The target was a DUF2249 domain-containing protein from a Flavobacteriales bacterium.

Target sequence: MALAFKRVDIRGLSSKLATEKLVSSLNNRKKDEPLWLIDDKEPLDCYAYLIQENYLFETFIMSSREYRVFVGWSYN

Starting antibody Fv, with heavy (HC) and light (LC) chains each numbered sequentially: VH: QVQLVQSGAEVKKPGSSVKVSCKASGGNFRNYGISWVRQAPGQGLEWMGGILIILDKTNYAQKFQGRVTITADESTSTAYMELSSLRSEDTAVYYCARHLSKILFLPFWGQGTLVTVSS VL: DIVMTQSPDSLAVSLGERATINCKSSQSLLDSFLDLIMLAWYQQKPGQPPKLLIYWASIRKSGVPDRFSGSGSGTDFTLTISSLQAEDVAVYYCQQALTTPLTFGQGTKVEIK

Co-folded model of the target and the binder:
Amino acid sequence: MALAFKRVDIRGLSSKLATEKLVSSLNNRKKDEPLWLIDDKEPLDCYAYLIQENYLFETFIMSSREYRVFVGWSYN
Amino acid sequence: QVQLVQSGAEVKKPGSSVKVSCKASGGNFRNYGISWVRQAPGQGLEWMGGILIILDKTNYAQKFQGRVTITADESTSTAYMELSSLRSEDTAVYYCARHLSKILFLPFWGQGTLVTVSS
Amino acid sequence: DIVMTQSPDSLAVSLGERATINCKSSQSLLDSFLDLIMLAWYQQKPGQPPKLLIYWASIRKSGVPDRFSGSGSGTDFTLTISSLQAEDVAVYYCQQALTTPLTFGQGTKVEIK
Repeated sequence: MALAFKRVDIRGLSSKLATEKLVSSLNNRKKDEPLWLIDDKEPLDCYAYLIQENYLFETFIMSSREYRVFVGWSYN
Repeated sequence: QVQLVQSGAEVKKPGSSVKVSCKASGGNFRNYGISWVRQAPGQGLEWMGGILIILDKTNYAQKFQGRVTITADESTSTAYMELSSLRSEDTAVYYCARHLSKILFLPFWGQGTLVTVSS
Repeated sequence: DIVMTQSPDSLAVSLGERATINCKSSQSLLDSFLDLIMLAWYQQKPGQPPKLLIYWASIRKSGVPDRFSGSGSGTDFTLTISSLQAEDVAVYYCQQALTTPLTFGQGTKVEIK
């Protein structure tokens, strides 16, 4: 059974709206569903939330205008 | 820095079992997946199976289904691969490798464990 | 299972010259959900585990020299070493990461001519 991803696109959003979309998506994702965050810049405010809430995340820079962030689960 | 340290080499008789350990350091162990890949002498790489630790979800290559068991112990940050009913064809170096969930690229590998099966 | 086929099986290249390794998959490696190409390249030297060089077909892993590049799409992929160095003598493997079981090409041995 393949693991499904939740894809969250925050391109073009303000830092506030991007973070709100991330938080909402984390709160309503399925148990088996890691999150793949997509932005056209490095989403620094999203990182602040992820660090604060003790999530594993890793960023993959595909180009200067394509950032993809894997977000796992919190250990809180 | 992520490190994967495997148990030492083993010599086994046909029909027996082997259990190889893979101790992880430098990361959030249970947020990762651990895969097992073997390499027979002079041959290529063969994926055996893996575990998504936080989900307690295993997946095995069909070739090894029924003979391989992959487990993890979160308290010691150690994954295990047990292969039963050993044959001479099972002589290989066995690697553990870490990946991020369904993202099945393998950026971190253990040093390998040689298992020799001979009578 | 996705079959990965490399060519050539072995390759001899003079120091400072270009080495080119091809890899073909039995089906497209595009993950349409992620819009990413699920192809990696590994380098393996004798007595060592494989080392990830390239993921998503064309992205170098941190610390990998610029002389290594990956290209291709669909089912046809290429690893290029633009100026072969002595330390590049190794076996190179492509690997699909689209679905389980993970599968590797048979390997390409690169030697100094």

All structures and outcomes below were computed with a structural model, so they are plausible but untested.

## Mutant 1: HC L55I

In CDR-H2, HC Leu55 rested against target Leu3 and Asp32. Changing it to isoleucine was predicted to be tolerated, and the starting design remained the template. Ile55 reached only Asp32, suggesting that the Leu3 contact was dispensable in this setting.

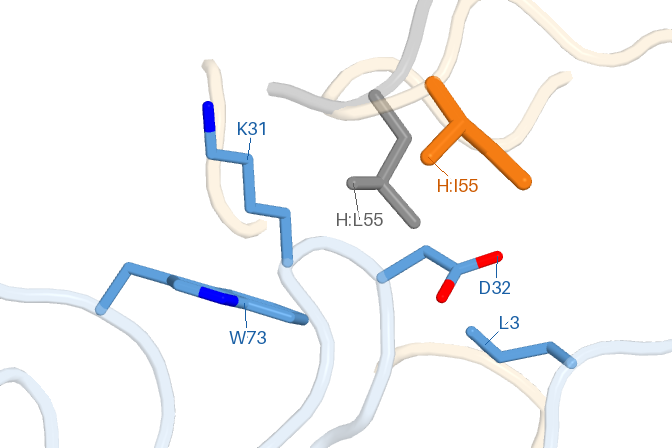
HC L55I, with the old side chain in gray, the new one in orange, and target Leu3, Lys31, Asp32 and Trp73 in blue. These views use one predicted model apiece and draw its polar contacts as dashes; a bond that most other predictions lack is treated as absent in the text.

## Mutant 2: HC L100Y

HC Leu100 in CDR-H3 nestled among target Glu58, Phe60 and Phe70. With tyrosine there, predicted affinity decreased sharply. The model found no reliable binding geometry, probably because the larger, stiffer ring did not fit the space leucine had filled.

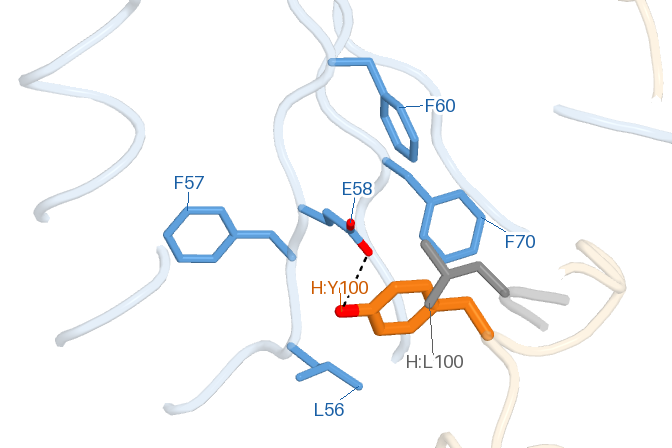
HC L100Y near target Glu58, Phe60 and Phe70.

## Mutant 3: HC S101A

The next CDR-H3 residue, HC Ser101, touched target Phe70. The alanine mutant ranked about level with the template and was not kept. Ala101 met target Trp73 instead, and LC Leu34 gained target Phe5, while HC Lys57 lost target Met1 and HC Lys102 lost its packing and hydrogen bond with target Leu3. These shifts may have cancelled out.

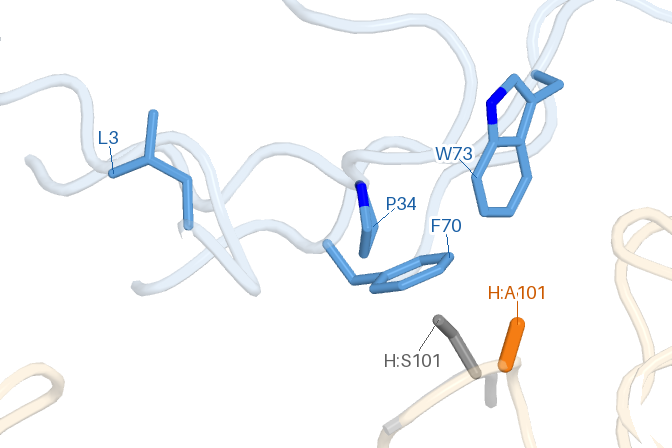
HC S101A with target Leu3, Pro34, Phe70 and Trp73.

## Mutant 4: LC L34W

LC Leu34 in CDR-L1 lay against target Trp36, and its backbone hydrogen-bonded to target Arg68. Tryptophan was predicted to be very damaging. The complex could no longer be modelled with confidence, perhaps because the bulky indole displaced the loop and disturbed both interactions.

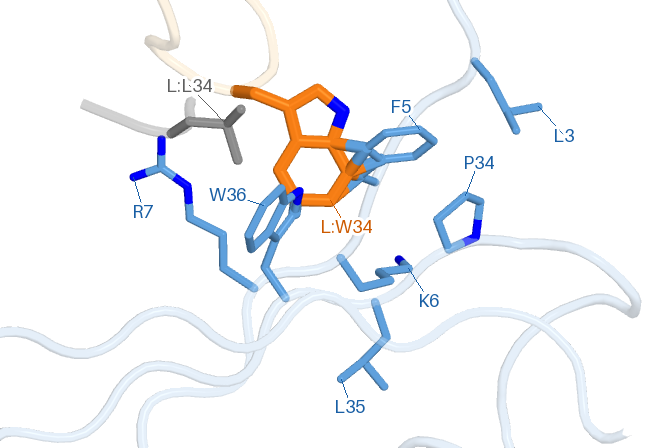
LC L34W among target Phe5, Arg7, Pro34 and Trp36.

## Mutant 5: HC S101I

HC Ser101, beside target Phe70, was next replaced with isoleucine. Predicted affinity increased, and this mutant became the template. Ile101 packed against target Trp73 and LC Leu34 picked up target Phe5, although the backbone of HC Asn28 lost its hydrogen bond to target Tyr75. Alanine had also reached Trp73, so the benefit probably came from isoleucine's larger nonpolar surface, or from sparing the contacts lost with alanine.

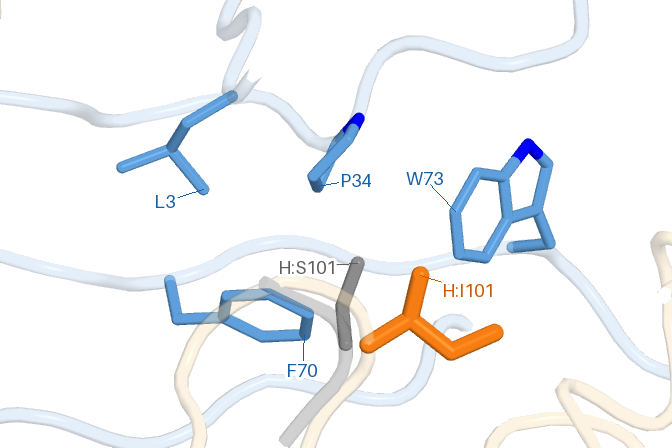
HC S101I with target Leu3, Pro34, Phe70 and Trp73.

## Mutant 6: HC L52W

In the new template, HC Leu52 of CDR-H2 contacted target Met1. The tryptophan mutant ranked far worse. Its placement on the target was uncertain, and crowding near the target's N-terminus was one plausible cause.

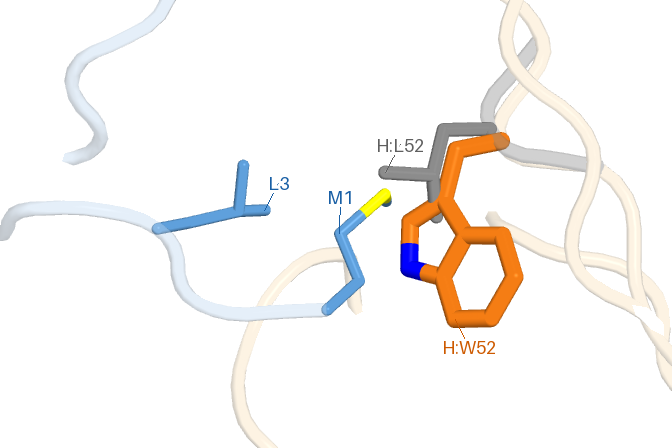
HC L52W beside target Met1 and Leu3.

## Mutant 7: HC N31V

HC Asn31 in CDR-H1 touched target Leu56 and Trp73 and hydrogen-bonded to the Trp73 backbone. Valine was expected to hurt badly. No dependable complex emerged, possibly because a hydrocarbon side chain cannot replace the amide's hydrogen bond.

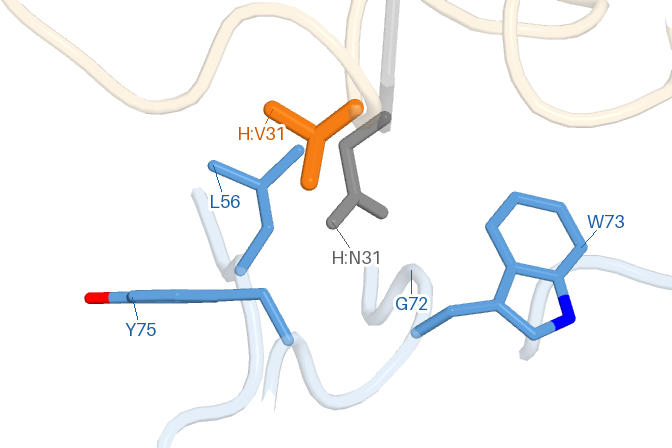
HC N31V overlaid on the template's pose, with target Leu56, Gly72, Trp73 and Tyr75.

## Mutant 8: HC N31F

Phenylalanine then replaced the same HC Asn31, next to target Leu56 and Trp73. Predicted affinity decreased steeply, and the model could not settle on an arrangement. That both a small and a large hydrophobe fared poorly pointed to the lost polar interaction more than to size.

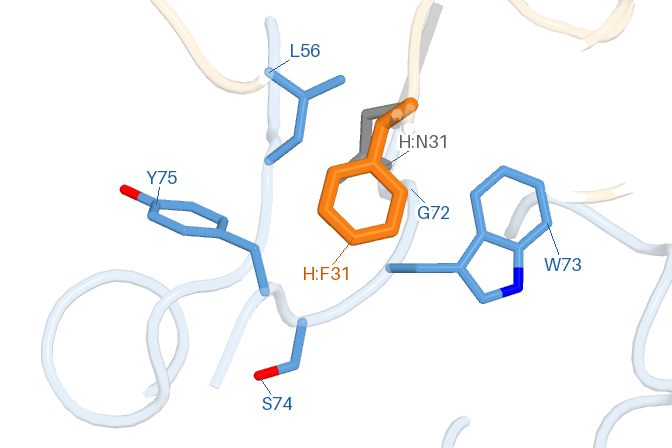
HC N31F overlaid on the template's pose, near target Leu56, Trp73 and Tyr75.

## Mutant 9: LC F33D

LC Phe33 in CDR-L1 leaned on target Phe5 and Arg7. Aspartate left predicted affinity essentially unchanged, so the template stayed. Asp33 only grazed Arg7, but attraction between their opposite charges may have offset the lost aromatic packing.

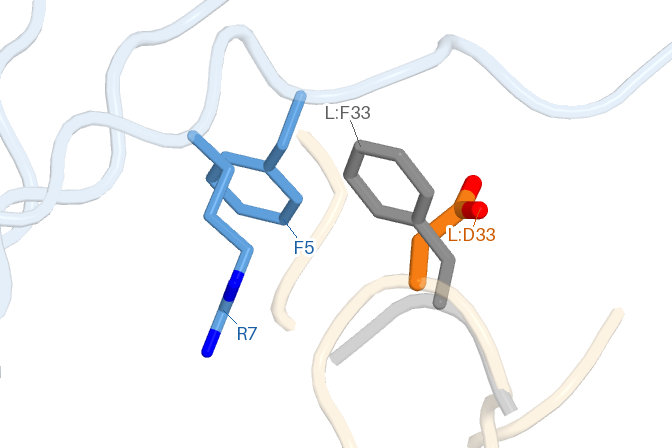
LC F33D beside target Phe5 and Arg7.

## Mutant 10: HC L55I

This mutation was repeated in the template carrying HC Ile101, where HC Leu55 touched only target Asp32. The mutant ranked worse. Ile55 hardly reached Asp32, so branching closer to the backbone seemingly weakened the position's one remaining contact, which it had preserved in the starting design.

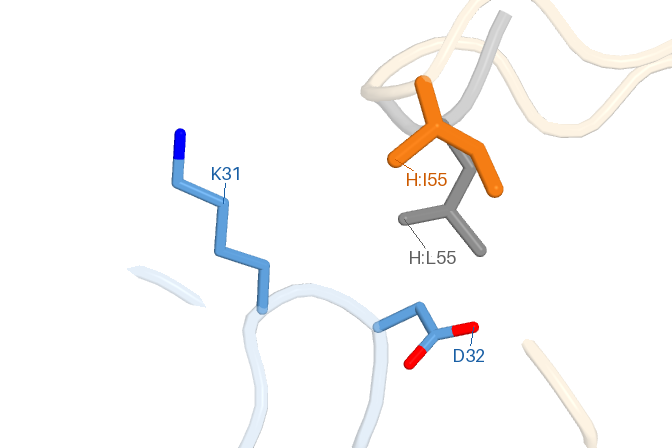
HC L55I near target Lys31 and Asp32.

## Mutant 11: HC K102I

HC Lys102 in CDR-H3 lay along target Leu3, Phe5 and Pro34 and donated a hydrogen bond to the backbone of target Asp32. Isoleucine was predicted to be severely damaging. The modelled complex became unreliable, which could have reflected either the missing bond or a branched side chain that the loop could not accommodate.

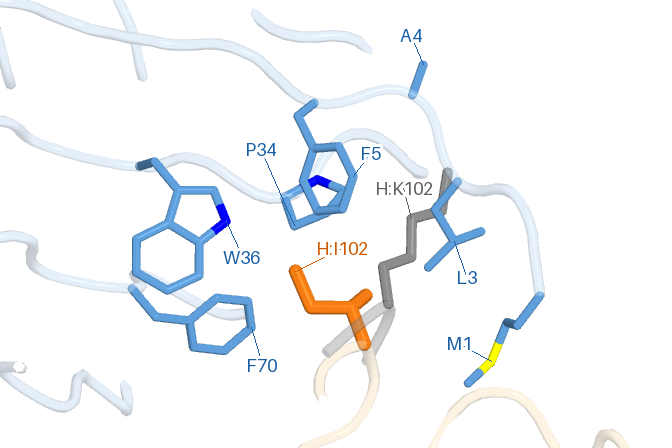
HC K102I among target Leu3, Phe5, Pro34 and Trp36.

## Mutant 12: HC K102G

Glycine removed the HC Lys102 side chain altogether, including its link to target Asp32. This was predicted to be advantageous and was carried into the template.

Gly102 merely brushed target Leu3 and Phe5. Elsewhere, HC Asn28 regained its hydrogen bond to target Tyr75, HC Arg30 also reached Tyr75, and HC Asn59 met target Met1. HC Ile103 and LC Phe33 lost target Phe5, and LC Leu36 lost target Trp36. Lysine's hydrogen bond thus looked dispensable. Glycine probably let the loop relax, whereas isoleucine constrained it.

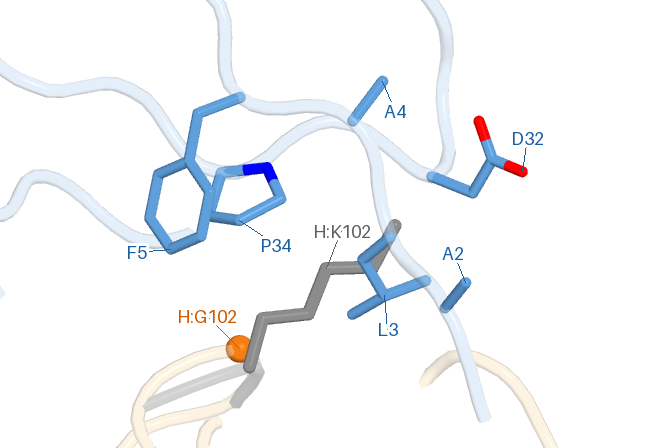
HC K102G with target Leu3, Phe5, Asp32 and Pro34.

## Mutant 13: LC F33D

LC Phe33 now touched only target Arg7, and aspartate was tried again. The mutant ranked better and became the template. Asp33 still made only marginal contact with Arg7, but HC Ile103 gained target Phe60 and LC Leu36 recovered target Trp36, while HC Arg30 left target Tyr75. With its Phe5 contact already gone, the ring was presumably cheaper to give up than before.

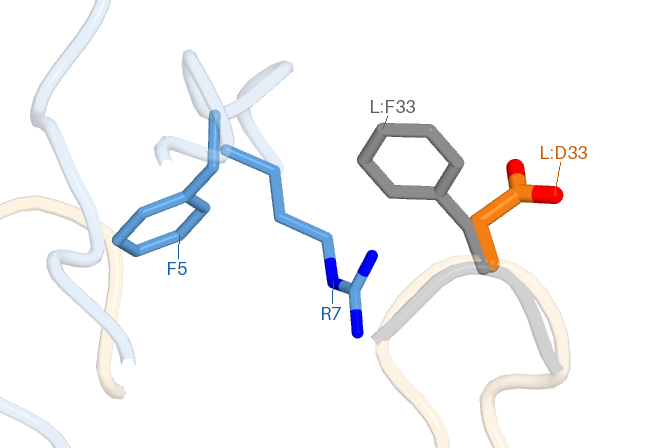
LC F33D with target Phe5 and Arg7.

## Mutant 14: HC I101S

HC Ile101, lying against target Trp73, was returned to serine. The reversion was expected to hurt greatly. Ser101 still touched Trp73, but HC Asn31 no longer packed against that residue, and LC Leu36 lost target Trp36. These changes only partly explained so large a drop, though isoleucine may have braced the surrounding interface.

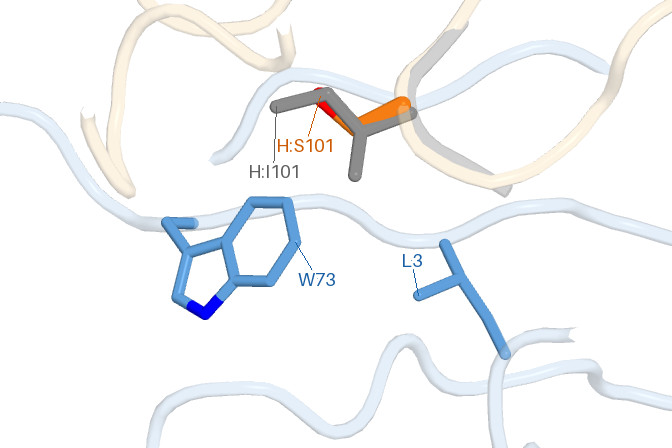
HC I101S beside target Leu3 and Trp73.

## Mutant 15: HC Y32P

HC Tyr32 in CDR-H1 sat against target Leu56. With proline in its place, the design ranked far worse. Pro32 made no consistent target contact, although HC Leu55 gained target Trp73. Proline removed the aromatic surface and may also have distorted the backbone next to HC Asn31.

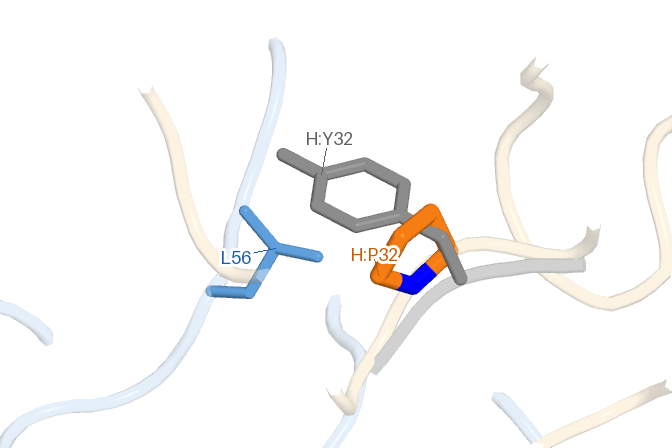
HC Y32P next to target Leu56.

## The final design and what the predictions favored

The best design was mutant 13, carrying HC S101I + HC K102G + LC F33D. It ranked far better than the start and had a confidently modelled interface.

Final sequence: VH: QVQLVQSGAEVKKPGSSVKVSCKASGGNFRNYGISWVRQAPGQGLEWMGGILIILDKTNYAQKFQGRVTITADESTSTAYMELSSLRSEDTAVYYCARHLIGILFLPFWGQGTLVTVSS VL: DIVMTQSPDSLAVSLGERATINCKSSQSLLDSDLDLIMLAWYQQKPGQPPKLLIYWASIRKSGVPDRFSGSGSGTDFTLTISSLQAEDVAVYYCQQALTTPLTFGQGTKVEIK

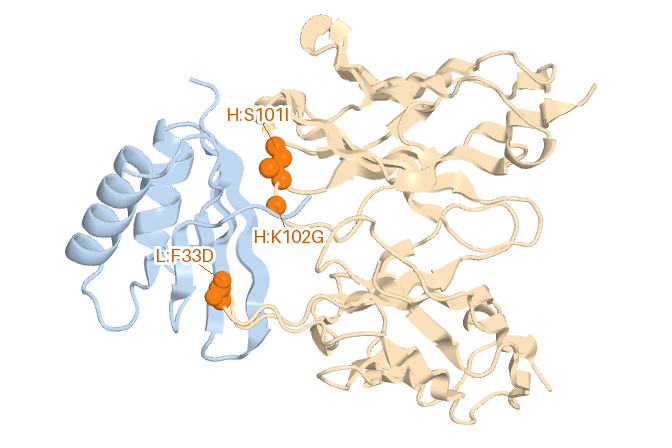
The final complex, with the target in pale blue, the binder in pale orange and the mutated side chains as orange spheres.

The predictions favored hydrophobic coverage of the target's strands. HC Leu100 and Ile103 covered target Phe60 and Phe70, while LC Leu34, Leu36 and Trp56 gathered around target Trp36. Against target Trp73, HC position 101 did better with isoleucine than with serine or alanine. Nearby, the model preferred a hydrogen-bonding asparagine at HC 31 and tyrosine over proline at HC 32.

Two positions did best with little direct contact: flexible glycine at HC 102 and, once that glycine was present, aspartate at LC 33 near target Arg7. Leucine remained the safer choice at HC 55.

The predictions argued most strongly against large aromatics in place of the leucines at HC 52, HC 100 and LC 34, hydrophobes at HC 31, proline at HC 32, isoleucine at HC 102, and a return to serine at HC 101.